# Designing a minibinder for a Caballeronia GHKL domain protein

The target is a GHKL domain protein from Caballeronia, possibly just one domain of it.

Target sequence: MPTLRAAALSHSGKQQAQSDAQRDARSVGQLSDNAPGITGIARNHADDRLAQGFSFDDVVAEFRALRASVIRHWLTVPSVDAIARLSELVRFDEAVDQALAESIARYSAGFARVRELFAGILAHDLKTPPGAIATSAQYLLRVENSPAPALRVAANIQRNSARMQRIVKI

Starting binder: MRFRFSDEEGIPFFRRDPFSRPYFFDFGEDFFGELAEQLAEAGAPSMVRAVNRTYSLVKRLRERF

Folding the sequences together gives this model.
């Protein structure tokens, strides 16, 4: 999906000069990270790949393939100065490493948030039945003239319901 | 799953499963544009040419897949 977002995000100076007010409403994609330049794009890339079901290994492989492809083309570019040529390689490596690091950190944080949300949903679903059971037991404990064995059973139910809720509280 | 890198066209490709079409990295125009701009500002003009060339090839490969 990056092509459509790239078009929306790449509001050129020409387009921006013509219809800035019209395009400000579409800044939601730009605001997803607020980071400038390649950092923000790398983070948005990570978000897309997580949503698309790519693995962590897949994302890393993309950056490795990008580096290899660009260097392979770069080796065919004529050079007149070996020191300048080496310096350009260093700048390229720094840029790719920056983008990779931002994508990896963003992907990892996104995955962790999904795990936390899922764990929270499971904990909530597991706490509701014990709570209803505890409320019912509490009602039974308030019934007047209840036989002593029935009160003991209700108290046991209440204690075990509370134990279940503590176990789920992770 | 096994990833393969092929040098025949200068862009390695992968399969995510045995029945899918091969794919290569799929960075958008915004990524390549920002990479080229950052390299131009850093004084790396031959890298800018290489980045732009790589993007041109990526566009052609996208039209085939």
């Amino acid at each position: 999906m990056p092509t459509l977002r790239a078009a929306a995000l790449s509001h050129s100076g020409k387009q921006q000069a013509q219809s800035d007010a019209q395009r400000d409403a579409r800044s939601v994609g730009q605001l997803s990270d607020n980071a400038p330049g390649i950092t923000g794009i790398a983070r948005n890339h990570a978000d897309d790949r997580l949503a698309q079901g790519f693995s962590f290994d897949d994302v890393v492989a993309e950056f490795r393939a990008l580096r290899a492809s660009v260097i392979r083309h770069w080796l065919t570019v004529p050079s007149v100065d070996a020191i300048a040529r080496l310096s350009e390689l260093v700048r390229f490596d720094e840029a790719v490493d920056q983008a990779l690091a931002e994508s990896i950190a963003r992907y990892s944080a996104g995955f962790a948030r999904v795990r936390e949300l899922f764990a929270g949903i499971l904990a909530h679903d597991l706490k509701t039945p014990p709570g209803a059971i505890a409320t019912s037991a509490q009602y039974l404990l308030r019934v007047e003239n209840s036989p002593a064995p029935a009160l003991r059973v209700a108290a046991n139910i209440q204690r075990n319901s509370a134990r279940m809720q503590r176990i789920v509280k992770i | 799953m096994r990833f393969r890198f092929s040098d025949e066209e200068g862009i390695p490709f992968f399969r995510r499963d045995p029945f899918s079409r091969p794919y290569f990295f799929d960075f958008g125009e915004d990524f390549f544009g920002e990479l080229a701009e950052q390299l131009a500002e850093a004084g790396a003009p031959s890298m800018v040419r290489a980045v732009n060339r790589t993007y041109s090839l990526v566009k052609r490969l996208r039209e085939r897949f």

Every structure and every change in binding here comes from computation, not from experiment.

## The binder's long loop

Trial 1. Compared with the starting design, does the version with F14->Y and F27->H have improved binding?

Prediction: No, binding declines, and the starting sequence remains the working design. In the binder's long loop, F27 lies against target H45, E62, F63 and L66, whereas histidine only grazes target D48, and the binder shifts. On the second strand, Y14 gains contact with target D58 and A61. The likelier cost is a polar ring replacing a hydrophobic one, though the mutations are not tested separately.

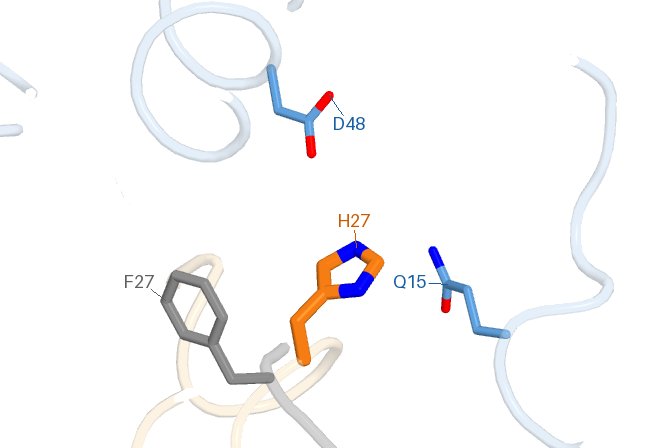
F27->H near target Q15 and D48, with the old binder overlaid on the new pose, the old side chain gray, the new one orange and target residues blue. Each close-up shows one of several predicted models, with close polar atoms joined by dashes; the discussion ignores those that don't recur across predictions.

Trial 2. Do Y23->I, F25->P and P45->S make this a better binder?

Prediction: Yes, they do, and all three enter the working design. In the loop, Y23 rests on target F54, while isoleucine lies against target D58, A61 and E62. P25 keeps the phenylalanine's contacts with target A65 and L66, and neighbouring D26 gains a salt bridge to target R49. Proline may stiffen the loop in a useful shape. Position 45, opening the binder's second helix, only brushes target E88 either way.

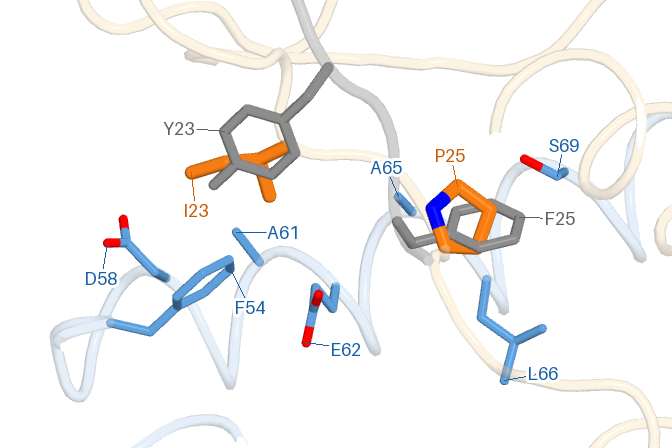
F25->P and Y23->I with target F54, D58, A61, E62, A65, L66 and S69.

Trial 3. In what direction, if any, do R16->F, D26->L and A42->L move binding?

Prediction: Sharply downward, so none is kept. The loop loses its salt bridges from R16 to target D58 and from D26 to target R49. F16 finds no stable partner, L26 settles against target H45, R49, E62 and F63, and the binder shifts. In the first helix, L42 meets target R91 just as alanine does. The new hydrophobic contacts seem a poor substitute for paired charges.

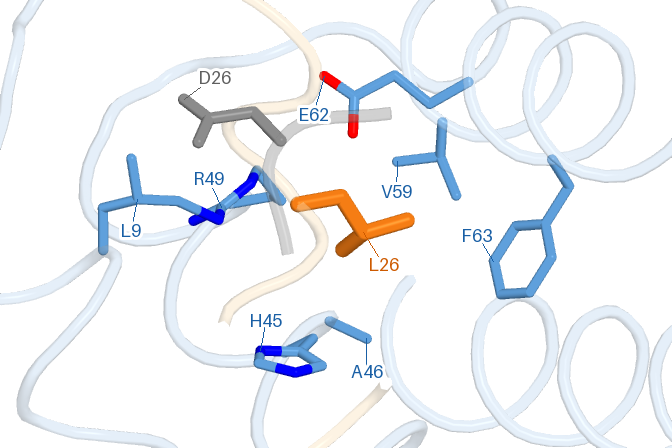
D26->L near target H45, R49, E62 and F63, with the old binder overlaid on the new pose.

## The second helix

Trial 4. Does binding improve over the working design with G10->K and T54->F?

Prediction: No, it weakens, and both are dropped. In the binder's second helix, T54 touches target V70 and hydrogen-bonds to target H73. Phenylalanine spreads across target L66, S69 and V70 but cannot make that bond, and the salt bridge from binder D26 also disappears. On the second strand, K10 holds no contact, perhaps because it brings positive charge near target R72.

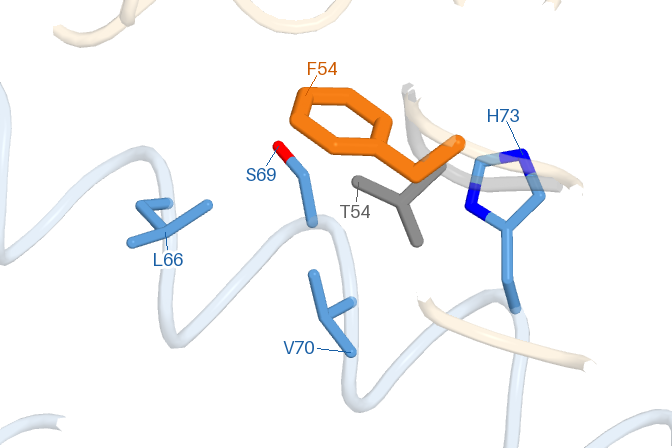
T54->F with target L66, S69, V70 and H73, the old binder overlaid on the new pose.

Trial 5. Is this a better binder with R16->N and A50->F?

Prediction: No, a worse one, so the working design stands. N16 reduces the loop's salt bridge with target D58 to a hydrogen bond. In the second helix, F50 keeps alanine's contacts with target H73 and W74 and adds V77, but binder S46 loses its hold on target W74 and V77. The large ring may crowd its neighbour.

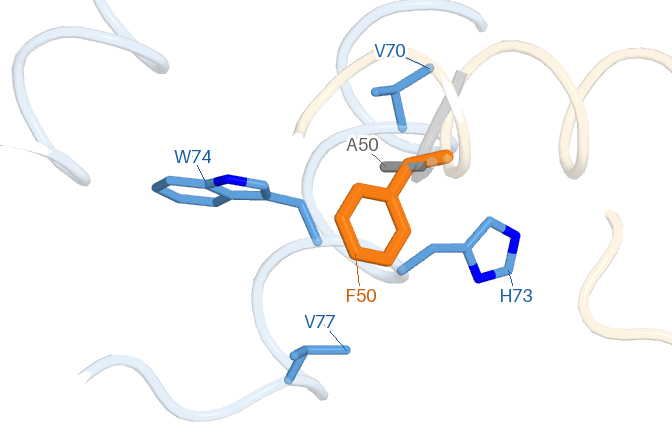
A50->F with target V70, H73, W74 and V77.

## The loop and the first helix

Trial 6. Which way, if at all, do M1->E, I23->G and F27->I shift binding?

Prediction: Steeply downward, and all are discarded. Binder residue 1 has no lasting contact in either form. Glycine removes I23's packing on target D58, A61 and E62, while I27 keeps target H45 and E62 but misses F63 and L66. The binder shifts, plausibly because its loop loses support at both places.

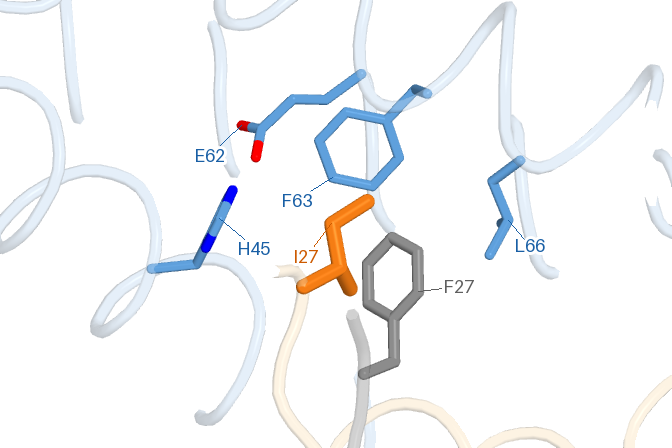
F27->I with target H45, E62, F63 and L66.

Trial 7. Does the version with L39->V and V51->L bind better than the working design?

Prediction: No, binding falls, so neither stays. In the first helix, the shorter V39 keeps target F92 but loses R91. In the second, L51 touches target V70 as valine does. Binder F31 also loses target L66 and A99, suggesting that these size changes disturb how the helices sit.

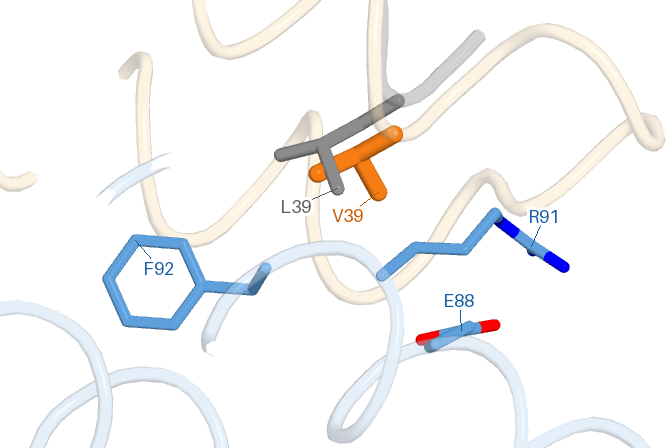
L39->V with target E88, R91 and F92.

Trial 8. Do R16->N and F27->T make a better binder?

Prediction: No, a weaker one, and the working design is unchanged. This time N16 has no steady partner. T27 hydrogen-bonds to target H45 but gives up E62, F63 and L66. Histidine, isoleucine and threonine all fail to reach target F63 and L66, which suggests a need for phenylalanine's large hydrophobic ring, although each comes with other mutations.

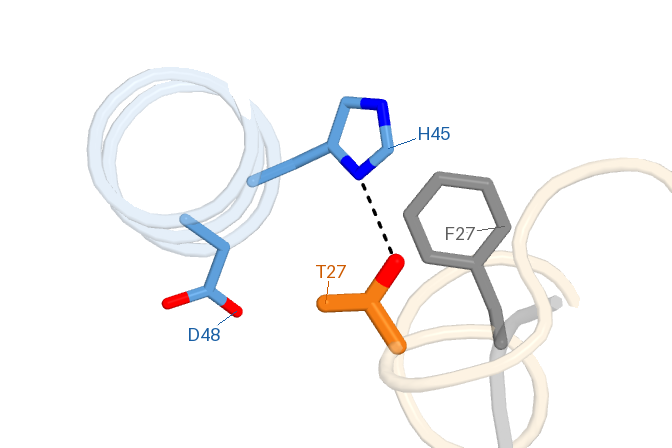
F27->T near target H45 and D48, with the old binder overlaid on the new pose.

## The strands and the helical pair

Trial 9. In what direction, if any, do P12->I and A44->L move binding?

Prediction: Neither way, so they are not adopted. On the second strand, I12 keeps target A68, loses A65 and makes a backbone hydrogen bond to target S69. Unlike proline, it has an amide hydrogen to offer. Between the helices, L44 adds contact with target R91, but binder L39 and A42 lose theirs, so gains and losses may cancel.

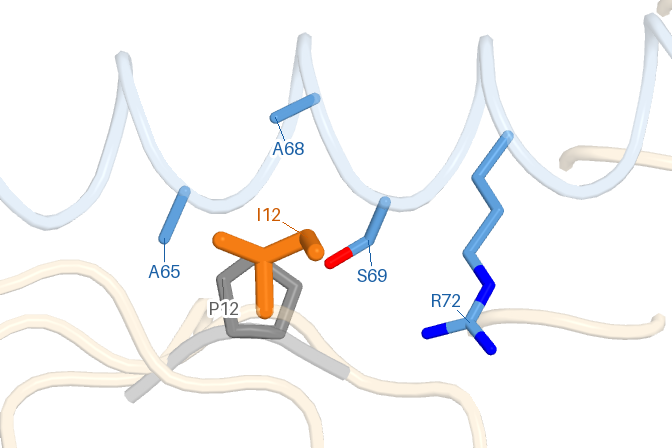
P12->I with target A65, A68, S69 and R72.

Trial 10. Is binding improved in the version with R2->K, L35->M and L39->M?

Prediction: No, it is on a par, and the working design stays. Binder residue 2 remains without a partner. In the first helix, flexible M35 extends beyond target I38 to F92, A95 and V96, while M39 preserves leucine's contacts. Binder S46 loses its hydrogen bonds to target W74 and E88, possibly offsetting the extra packing.

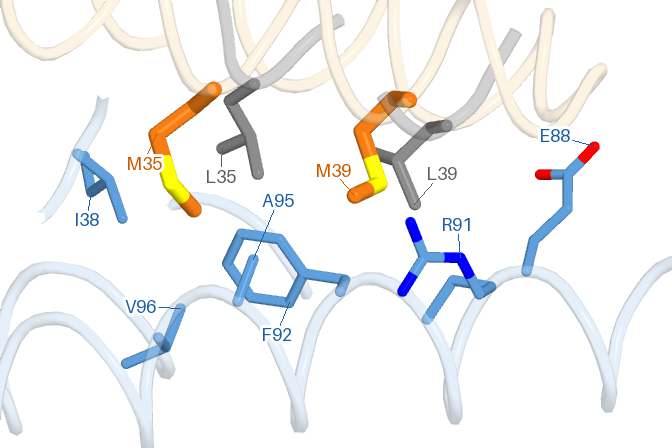
L35->M and L39->M with target I38, E88, R91, F92, A95 and V96.

Trial 11. Do F3->E and A42->Q make the binder better?

Prediction: No, it is much the same, and neither is retained. On the first strand, E3 gives up phenylalanine's contact with target A61, while binder F5 picks up target A65. Q42 meets target R91 as alanine does. Both positions appear tolerant of polar side chains.

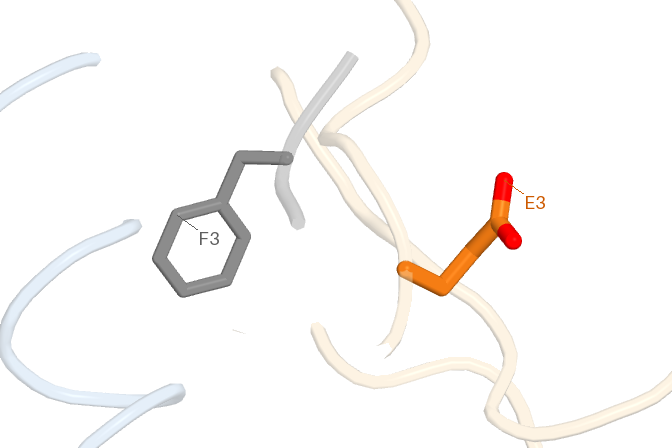
F3->E, with the old binder overlaid on the new pose and no target residue close enough to draw.

Trial 12. Where, if anywhere, do the binder mutations G10->D and R49->Y take binding?

Prediction: It stays put, as does the working design. G10 only skims the target, whereas aspartate forms a salt bridge to target R72 and a backbone hydrogen bond to H73. In the second helix, Y49 rests more fully on target V77 than arginine does. These contacts do not explain the lack of gain.

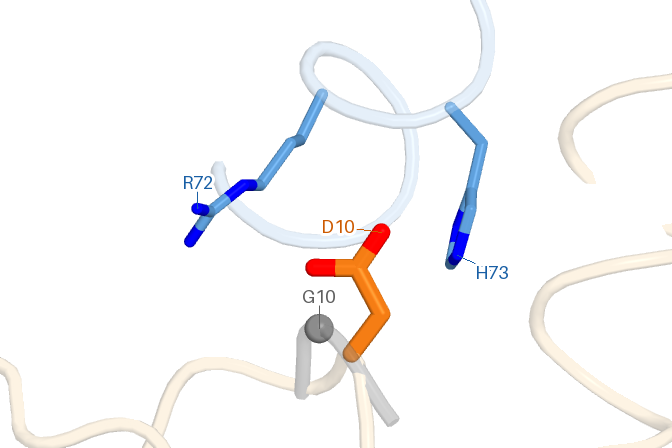
G10->D with target R72 and H73.

Trial 13. Compared with the working design, do F24->Y and Q38->M improve binding?

Prediction: No, it is about level, so both are set aside. Either ring at loop position 24 merely brushes target E62 and A65. In the first helix, M38 adds target A95 to glutamine's contact with target I38, but binder L35 loses that isoleucine, which looks like an even trade.

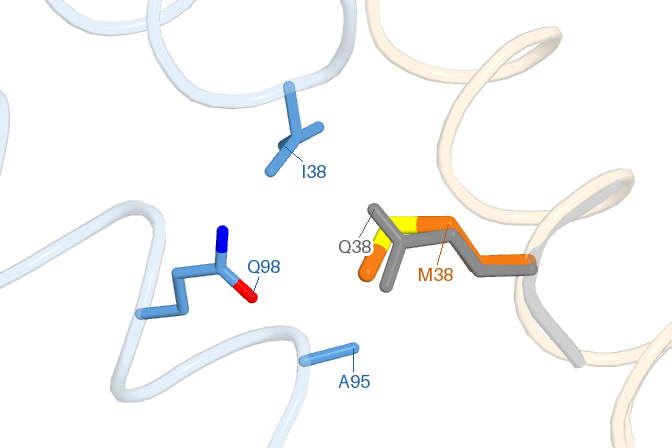
Q38->M with target I38, A95 and Q98.

Trial 14. Do P12->I and S46->A make this a better binder?

Prediction: Yes, they do, and both join the working design. I12 again makes its backbone bond to target S69. A46 sheds serine's side-chain hydrogen bonds but keeps target V77 and a backbone bond to E88. Binder S45 gains a backbone bond to target E88 too, and binder R21 pairs with target D58. Alanine favors helices and may seat the second helix better. Since P12->I brings no gain alongside A44->L, its partner mutation seems to matter.

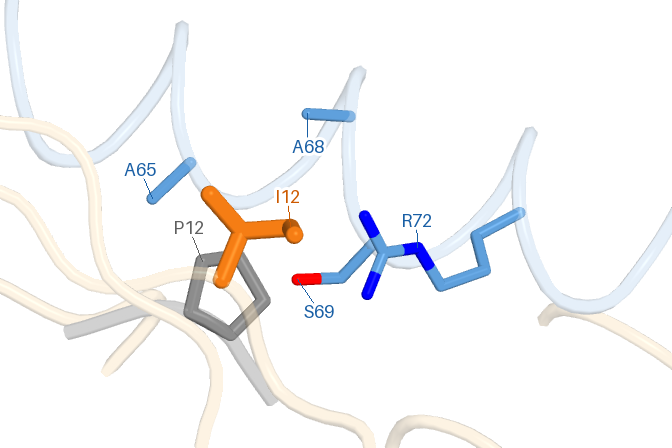
P12->I beside target A65, A68, S69 and R72.

Trial 15. In what direction, if any, do R2->L and E34->A move binding?

Prediction: Upward, and both are carried forward. Near the binder's N-terminus, L2 lightly touches target D57, A61 and R64, where arginine has no stable contact. In the first helix, A34 keeps target I38 but loses G37 and I41. Removing a charge from this hydrophobic patch may help, though the contacts alone do not explain the gain.

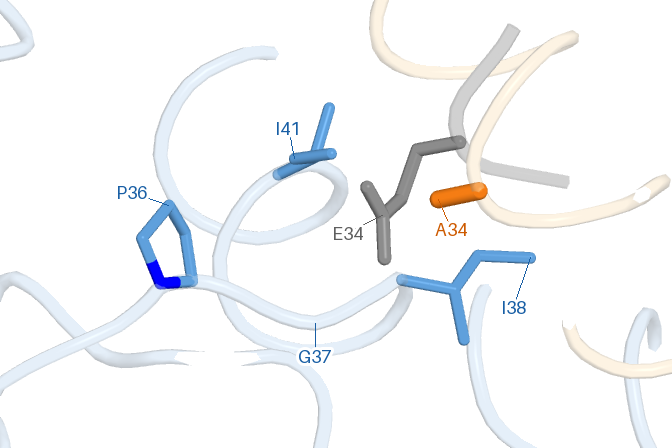
E34->A with target P36, G37, I38 and I41.

Trial 16. Does the version with A42->I and A44->P improve on the working design?

Prediction: No, binding is comparable, and neither is kept. At the end of the first helix, I42 still meets target R91, while P44 loses alanine's contact with target E88. Backbone bonds from binder S45 and A46 to target E88 give way to ones from binder Q38 and L39 to target R91, apparently a balanced exchange.

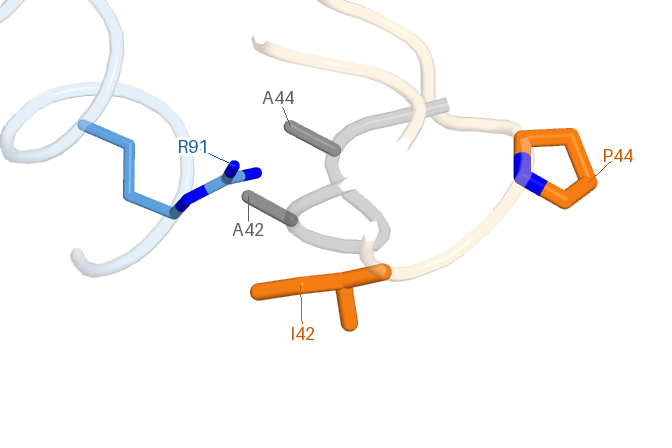
A42->I and A44->P near target R91, with the old binder overlaid on the new pose.

## The whole interface

The best design comes from trial 15 and carries R2->L, P12->I, Y23->I, F25->P, E34->A, P45->S and S46->A. It is predicted to bind far better than the start, with a confidently modelled interface.

Final binder: MLFRFSDEEGIIFFRRDPFSRPIFPDFGEDFFGALAEQLAEAGASAMVRAVNRTYSLVKRLRERF

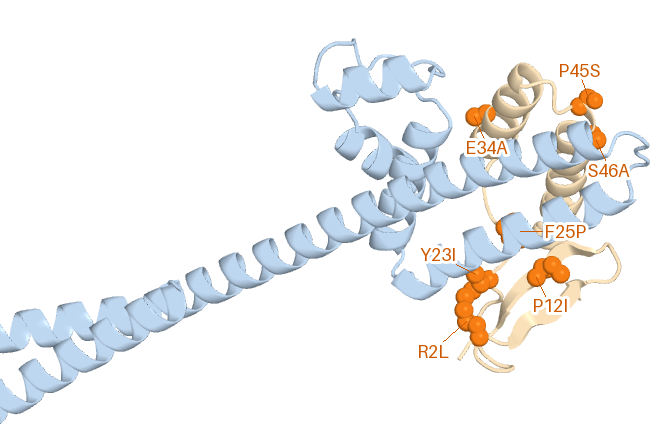
The final complex, with the target pale blue, the binder pale orange and side chains that differ from the start as orange spheres.

What does this target want? The predictions favor hydrophobic side chains along its helices: binder F27 and F31 over target F63 and L66, L39 and M47 against target F92, and I23 and P25 along the stretch from target D58 to L66. They favor complementary charges beside that core, with binder R16 and R21 facing target D58 and binder D26 facing target R49. Compact residues suit binder positions 34, 46, 50 and 54, while backbone hydrogen bonds secure target S69 and E88.

The predictions argue against replacing binder F27, stripping I23 to glycine, removing the loop's salt bridges or putting bulky rings at positions 50 and 54. These mutations all come in combinations, so individual blame remains an inference. Extra contacts are no guarantee of better predicted binding, especially when a neighbour loses its own.